Interviewer: What surface does the binder cover?

Designer: A patch of helices and adjoining loops on the PBS-linker domain of phycobiliprotein ApcE from Galdieria sulphuraria, where hydrophobic side chains lie among charged ones. All structures and binding outcomes here are computed, with no experiment behind them.

Interviewer: The target sequence is: DLQGLTLPQTYFLSSSTQFKYAMKPNLSVEEKNEIIRAAYRQVFERDIVKAYSLSLTKMESRVKIGQISMKEFIRALGKSSLYRKEFFDSFSNSRVVELAFRHFLGRGISSLEEFQKYFAIVSQEGLGGLVDTLINSKEYSDYFGEETVPYLRSLGEEAQECRNWGVQIKLFNYSARFQK

And the starting 75-residue minibinder is: SREEEIRRIKRLREDAARALKARWEAATDGEERARLQPELFRLGMRAFRFAMANPGSELNEEILDFASDVLESLA

Structure prediction before any mutation:
């Protein structure tokens, strides 16, 4: 369906109306696993079976016990070989930048000036520099701090612009359920 | 059909972006170029996001290539 999933624009108007996944030390194992699953869905746009990488499994354990922050876990995901393979190696830099904005800031690029800045960063510093710049930004800290998994903040101007965010849209719809 | 609708939208958006890009390249007035750049960016991003929102279409690679050319001319 070219019209795709129809999402009311009102879901973009209040972050206080969305369920947010935040890692905390005294959560149950099941609650921590749910938060990890949300992180994978946000960054990789799909569920991740944990047999993919020893380093991802290790980083999972570290964030669950509080040895690293969620912010540092998200950074590790963006710098992983899996992320590079799925979202960097086959794409133009313009596509890479837009995808990284969606994954790490929960929105698309908003202006030409912003595009030019981050295009230059990925061209000069590669994927790692792009990921670090987004996660180290004031905007990241303001919306997600150290422990909140990035979440979808803007679906764009048309509902069909969000269709390839399938897993992220499912997370958003789950959150909206608690608004009614 | 759905494929026909995608092709029609692709043609309309690419034609608009080509026309705007030609005006931008031909503009000799710095203020005119500065006014045209954000609009060309928006057209490039709409095409880009349209392809990303319609992952099953055979036309997607052409749309993404076109959008990338437009956006990178502005980089």
């Amino acid at each position: 369906d070219l019209q795709g999933l129809t999402l009311p624009q009102t879901y973009f108007l209040s972050s206080s109306t969305q369920f947010k996944y935040a890692m905390k030390p005294n959560l149950s194992v099941e609650e921590k696993n749910e938060i990890i699953r949300a992180a994978y869905r946000q960054v990789f746009e799909r569920d991740i079976v944990k047999a993919y990488s020893l380093s991802l499994t290790k980083m999972e354990s570290r964030v669950k016990i509080g040895q690293i922050s969620m912010k540092e876990f998200i950074r590790a995901l963006g710098k992983s070989s899996l992320y590079r393979k799925e979202f960097f190696d086959s794409f133009s830099n313009s596509r890479v930048v837009e995808l990284a904005f969606r994954h790490f800031l929960g929105r698309g690029i908003s202006s030409l000036e912003e595009f030019q800045k981050y295009f230059a960063i990925v061209s000069q510093e590669g994927l790692g520099g792009l990921v670090d710049t987004l996660i180290n930004s004031k905007e990241y800290s303001d919306y997600f701090g150290e422990e909140t998994v990035p979440y979808l903040r803007s679906l764009g101007e048309e509902a069909q612009e969000c269709r390839n965010w399938g897993v992220q849209i499912k997370l958003f719809n789950y959150s909206a359920r608690f608004q009614k | 059909s759905r494929e026909e609708e995608i092709r029609r939208i692709k043609r309309l958006r690419e034609d608009a972006a080509r026309a705007l890009k030609a005006r931008w390249e031909a503009a000799t007035d710095g203020e005119e170029r500065a006014r045209l750049q954000p609009e060309l960016f928006r057209l490039g991003m709409r095409a880009f996001r349209f392809a990303m929102a319609n992952p099953g279409s055979e036309l997607n690679e052409e749309i993404l290539d076109f959008a990338s050319d437009v956006l990178e001319s502005l980089a």

Is the P38D, M45N, A75F variant predicted to be the better binder?

Designer: No, predicted worse. In binder helix 2, Met45 lay against target Glu98, whereas Asn45 hydrogen-bonds to target Glu158 and the Ile109 backbone. Position 38 only grazes target Leu112 either way. The terminal Phe75 extends alanine's contact with target Phe119 to Phe115 and Gln116, but the binder shifts and its Leu74 loses its contacts. No single change can be blamed, and the start remains the working design.

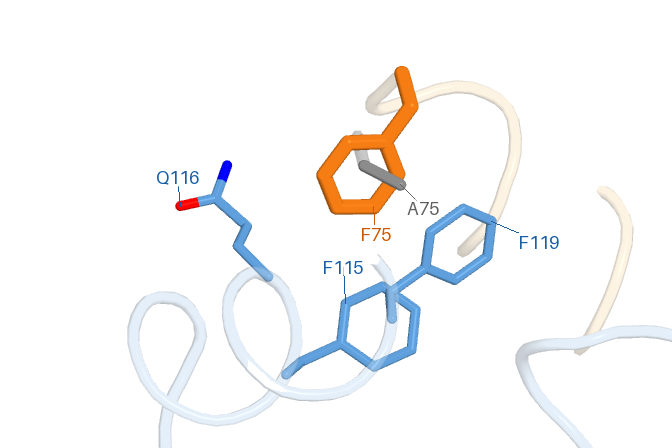
A75F beside target Phe115, Gln116 and Phe119, with the old binder overlaid on the new pose, the old side chain gray, the new one orange and target residues blue. Here and below, any dashes link polar atoms that lie close in one sampled model; the text follows the consensus of the predictions, so the two can differ.

Interviewer: Would L64F be a gain or a loss?

Designer: A predicted gain. In binder helix 3, Leu64 hardly reaches target Arg95, while Phe64 rests against it. A flat aromatic ring plausibly offers arginine a broader surface than branched leucine does. L64F enters the working design.

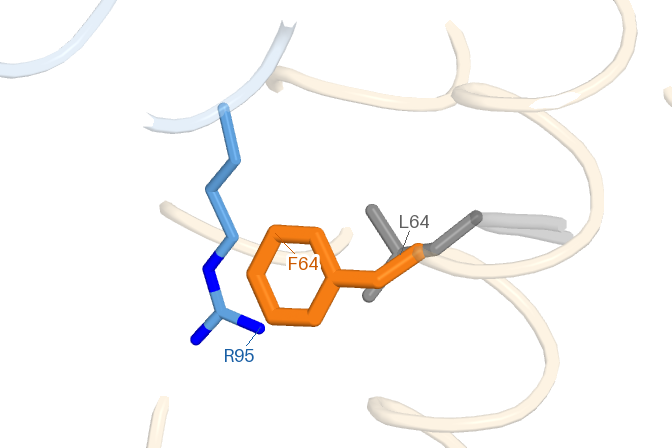
L64F beside target Arg95.

Interviewer: Are I9L, L12E and F50L together harmful or helpful?

Designer: Harmful, by prediction. None of the old side chains held a steady target contact. Binder Leu9 in helix 1 and Leu50 in helix 2 now meet target Gln160, while Glu12 has no partner. The binder shifts, losing its Glu61 salt bridge to target Arg95 and its Phe48 contact with target Glu98, which may outweigh the gains. The changes are dropped.

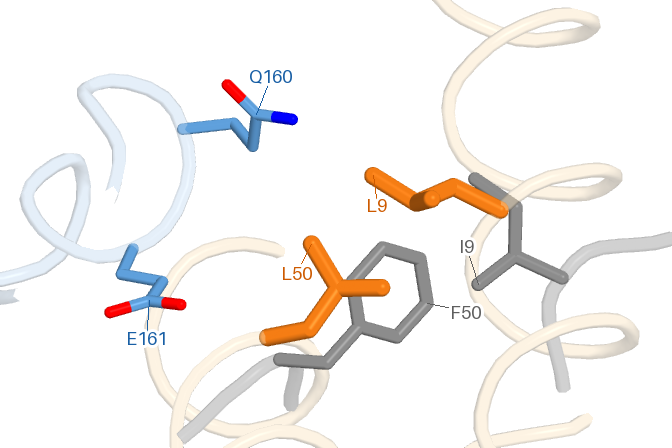
F50L and I9L with target Gln160 and Glu161.

Interviewer: Characterise the effect of R13Y, P38D and F50L.

Designer: Favourable: predicted binding improves. Yet Tyr13 in binder helix 1, and Asp38 and Leu50 in helix 2, make no lasting target contact, and of their predecessors only Pro38 brushed target Leu112. The pose shifts so that binder Phe41 also reaches target Ile109 and Ser110. The benefit may be indirect, and the contacts don't identify the change responsible. All three are carried forward.

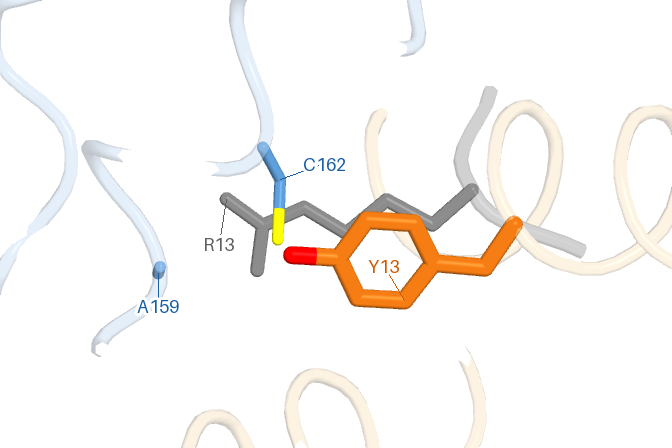
R13Y with target Ala159 and Cys162, the old binder overlaid on the new pose.

Interviewer: Is the R2E, M45R, F48I variant better, worse or the same as the working design?

Designer: Far worse, as modelled. Binder Arg45 trades methionine's packing against target Glu98 and Ile109 for salt bridges to Glu98 and Glu161 and a hydrogen bond to the Ile109 backbone. Also in helix 2, Phe48 covered target Ser94, Arg95 and Glu98, but Ile48 only skims Glu98 and Arg102. Position 2 stays out of contact. The binder adopts a different pose, so perhaps the salt bridges cannot replace the lost packing. Nothing is kept.

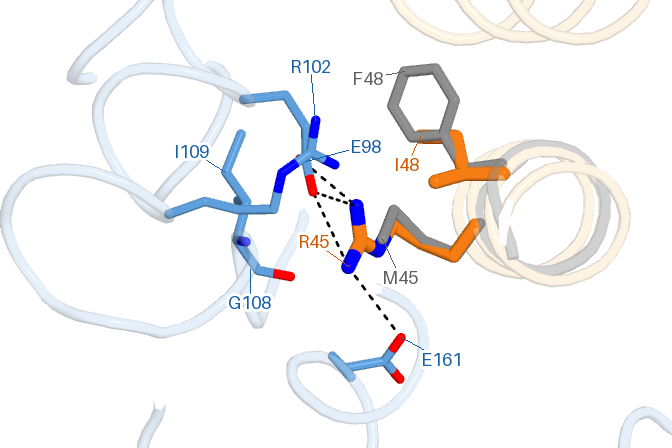
M45R and F48I with target Glu98, Arg102, Ile109 and Glu161, the old binder overlaid on the new pose.

Interviewer: Explain what F41L, R46I and E72I do to binding.

Designer: They are predicted to impair it severely, and are discarded. In binder helix 2, Phe41 lay across target residues 109 to 112 and Phe115, and Arg46 against target Trp165. In helix 3, Glu72 hydrogen-bonded to target Ser94 and touched Phe119. The variant cannot be placed reliably, so its contacts are unknown. Losing either the broad ring or the hydrogen bonds could matter.

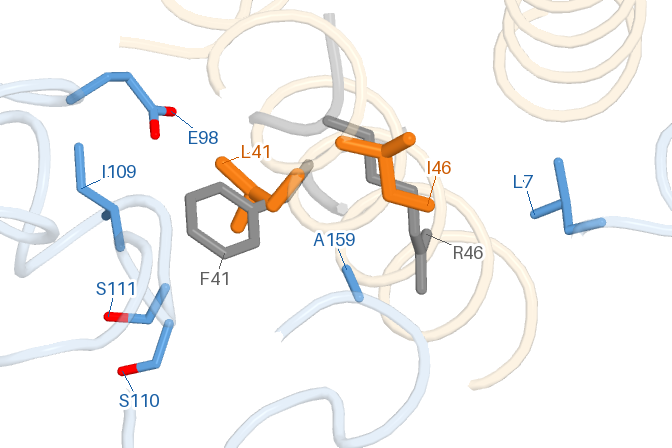
F41L and R46I with target Ile109, Ser110, Ser111 and Ala159, the old binder overlaid on the new pose.

Interviewer: Do L12E, E61R and F64L give a better predicted binder?

Designer: No, a worse one, so the working design stands. Glu61 in binder helix 3 formed a salt bridge with target Arg95, while Arg61, now of like charge, finds no steady partner. Binder Leu64 still meets that arginine, without a ring, and position 12 remains off the interface. A poorer fit around target Arg95 is a reasonable inference.

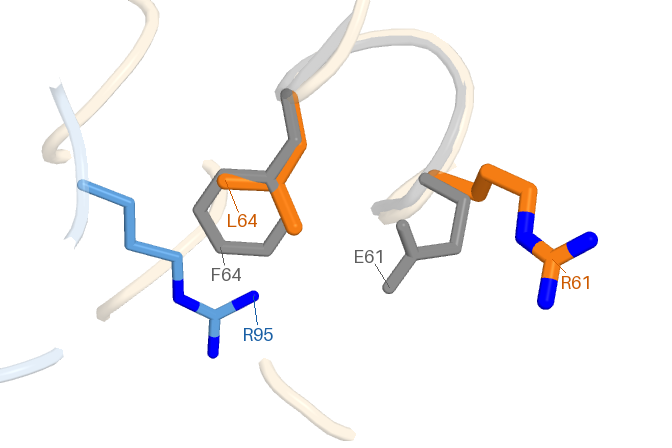
F64L and E61R with target Arg95, the old binder overlaid on the new pose.

Interviewer: Would L12E, T28S and F48M be a gain or a loss?

Designer: A slight predicted gain. Binder Met48 covers target Ser94, Arg95 and Glu98 as phenylalanine did, suggesting that a long, flexible side chain also fits there. Neither position 12 nor loop position 28 holds a target contact before or after. With a shift in pose, binder Phe41 loses target Ser110 and binder Met52 loses target Arg102, so the contacts don't explain the gain. All three join the working design.

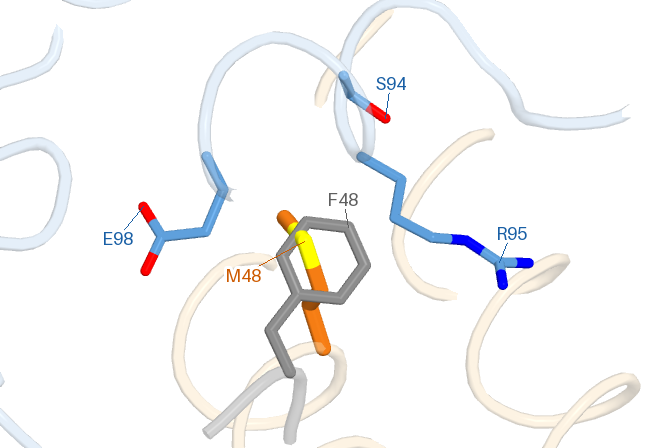
F48M beside target Ser94, Arg95 and Glu98.

Interviewer: Is a step with R46S, R49M and S68Q harmful or helpful?

Designer: Harmful, the prediction suggests. In binder helix 2, Arg49 made a salt bridge to target Glu98 and hydrogen bonds to the Ile109 and Glu157 backbones, whereas Met49 simply leans on Glu98. In helix 3, Gln68 touches target Ser92 but loses serine's hydrogen bonds to Ser92 and Ser94. Binder Ser46 gains backbone bonds to target Glu161 and Cys162, on a loop Arg46 only grazed. That apparently fails to compensate, and the set is dropped.

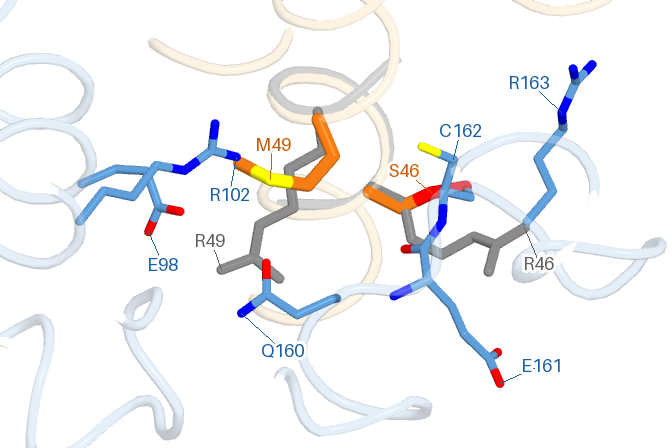
R49M and R46S with target Glu98, Arg102, Glu161 and Cys162, the old binder overlaid on the new pose.

Interviewer: How would you characterise F41Y, S68M and E72L?

Designer: Very unfavourable: predicted binding suffers greatly. No trustworthy pose emerges, so explanations are tentative. Binder Tyr41 adds a hydroxyl where phenylalanine sat among target Ile109, Leu112 and Phe115, and burying it could be costly. Met68 lacks the hydroxyl that bonded to the target serines, and Leu72 replaces a glutamate resting on target Phe119. None is retained.

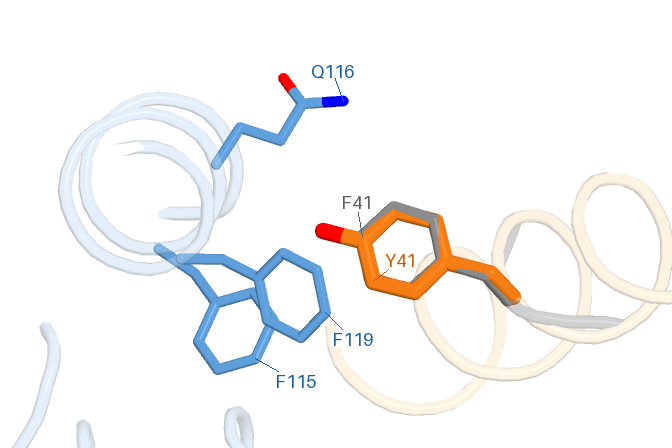
F41Y with target Phe115, Gln116 and Phe119, the old binder overlaid on the new pose.

Interviewer: Is F64H better, worse or the same?

Designer: About the same, as computed. Binder His64 keeps the packing against target Arg95 and adds a hydrogen bond to it, consistent with a flat ring suiting this spot. The pose shifts, bringing helix 1 onto target Leu5 and Thr6 but breaking binder Glu61's salt bridge. Phe64 stays.

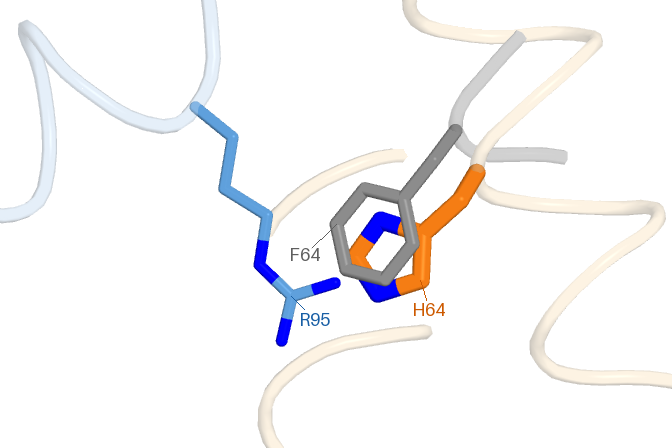
F64H beside target Arg95.

Interviewer: What does S68Q do on its own?

Designer: It leaves predicted binding essentially unchanged. Binder Gln68 again exchanges hydrogen bonds to target Ser92 and Ser94 for packing against Ser92, while helix 1 gains contacts with target Thr6. Those serine bonds therefore seem dispensable, and this change alone probably doesn't explain the earlier loss alongside R46S and R49M. The working design keeps Ser68.

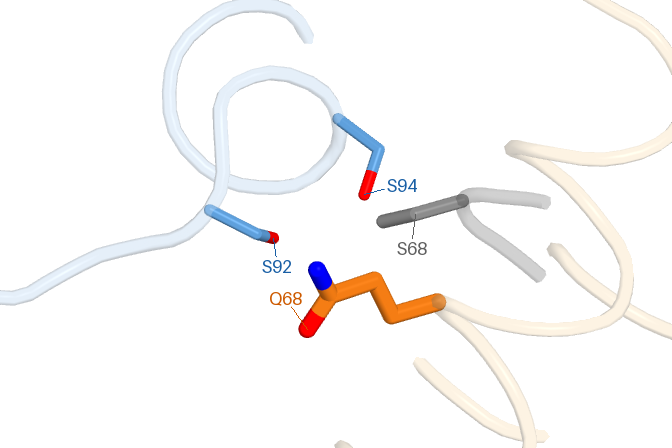
S68Q beside target Ser92 and Ser94.

Interviewer: Is L50I predicted to bind better?

Designer: No, predicted comparable. In the working design, Leu50 rests on target Cys162, whereas Ile50 only brushes target Leu2 and Gln3. As the binder shifts, its Arg42 swaps a salt bridge with target Glu157 for one with Glu161. This region seems to accept alternative arrangements, and Leu50 stays.

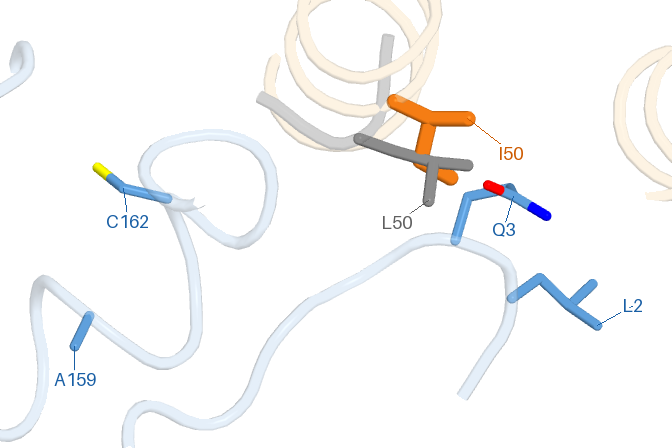
L50I with target Leu2, Gln3, Ala159 and Cys162.

Interviewer: Would A17V, R49N and F64L be a gain or a loss?

Designer: A predicted loss, so they are set aside. Binder Asn49 gives up the salt bridge to target Glu98 and instead hydrogen-bonds to Arg102 and the Ala159 backbone. Binder Leu64 still touches target Arg95, and position 17 in helix 1 has no steady contact either way. The missing ring is a suspect, since phenylalanine beat leucine when that was the only difference.

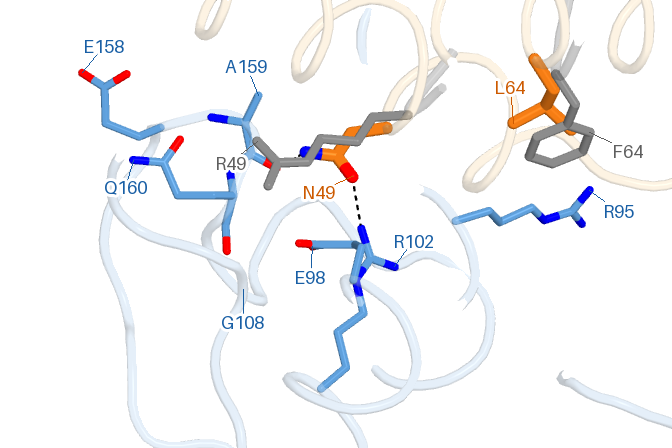
R49N and F64L with target Arg95, Glu98, Arg102 and Ala159.

Interviewer: Are I9R, R49N and A53D harmful or helpful?

Designer: Neither, by prediction. Binder Arg9 loses isoleucine's contact with target Glu161, and Asp53 in helix 2 meets target Val167 where alanine met Cys162. Binder Asn49 again bonds to target Arg102 and Ala159. Removing the positive charge near Arg102 may offset the lost salt bridge, so Arg49 looks replaceable, at least in this combination. The working design is unchanged.

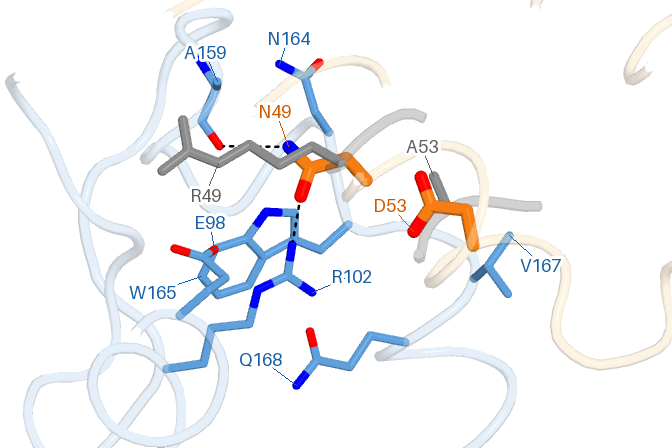
R49N and A53D with target Glu98, Arg102, Ala159 and Val167.

Interviewer: Which design is best overall?

Designer: The one carrying L12E, R13Y, T28S, P38D, F48M, F50L and L64F. It is predicted to bind far better than the start, with a confidently modelled interface.

Its sequence is: SREEEIRRIKREYEDAARALKARWEAASDGEERARLQDELFRLGMRAMRLAMANPGSELNEEIFDFASDVLESLA

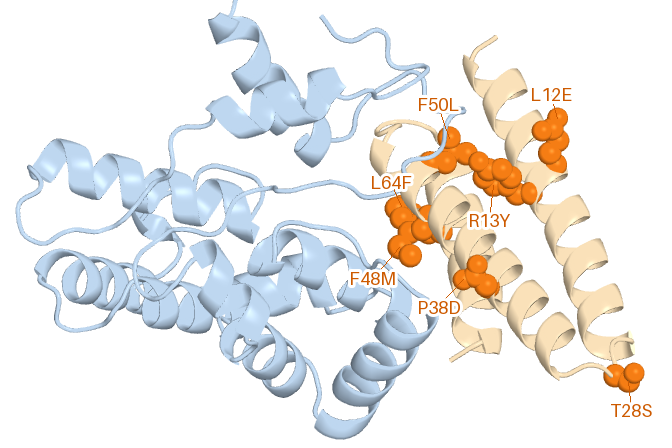
The whole final complex, with the target pale blue, the binder pale orange and side chains that differ from the start as orange spheres.

Interviewer: What does this target want from a binder?

Designer: The predictions favour an interface carried by binder helices 2 and 3. The clearest preference is a flat ring at position 64, phenylalanine or histidine, against target Arg95, probably helped by binder Glu61's opposite charge.

Evidence from combined changes is less certain. It favours binder Phe41 against target Ile109, Leu112 and Phe115, methionine at 45 over target Glu98 and Ile109, methionine or phenylalanine at 48, and glutamate at 72 beside target Phe119. Binder Met52, Leu71 and Leu74 add hydrophobic packing, though no step varies them. Position 68 accepts serine or glutamine, and 49 takes arginine or, in one combination, asparagine.

The predictions argue against trading the packing at 45 and 48 for salt bridges, or facing target Arg95 with a positive charge. They also discourage replacing binder Phe41 and Glu72 together, since both steps that do so leave no reliable pose.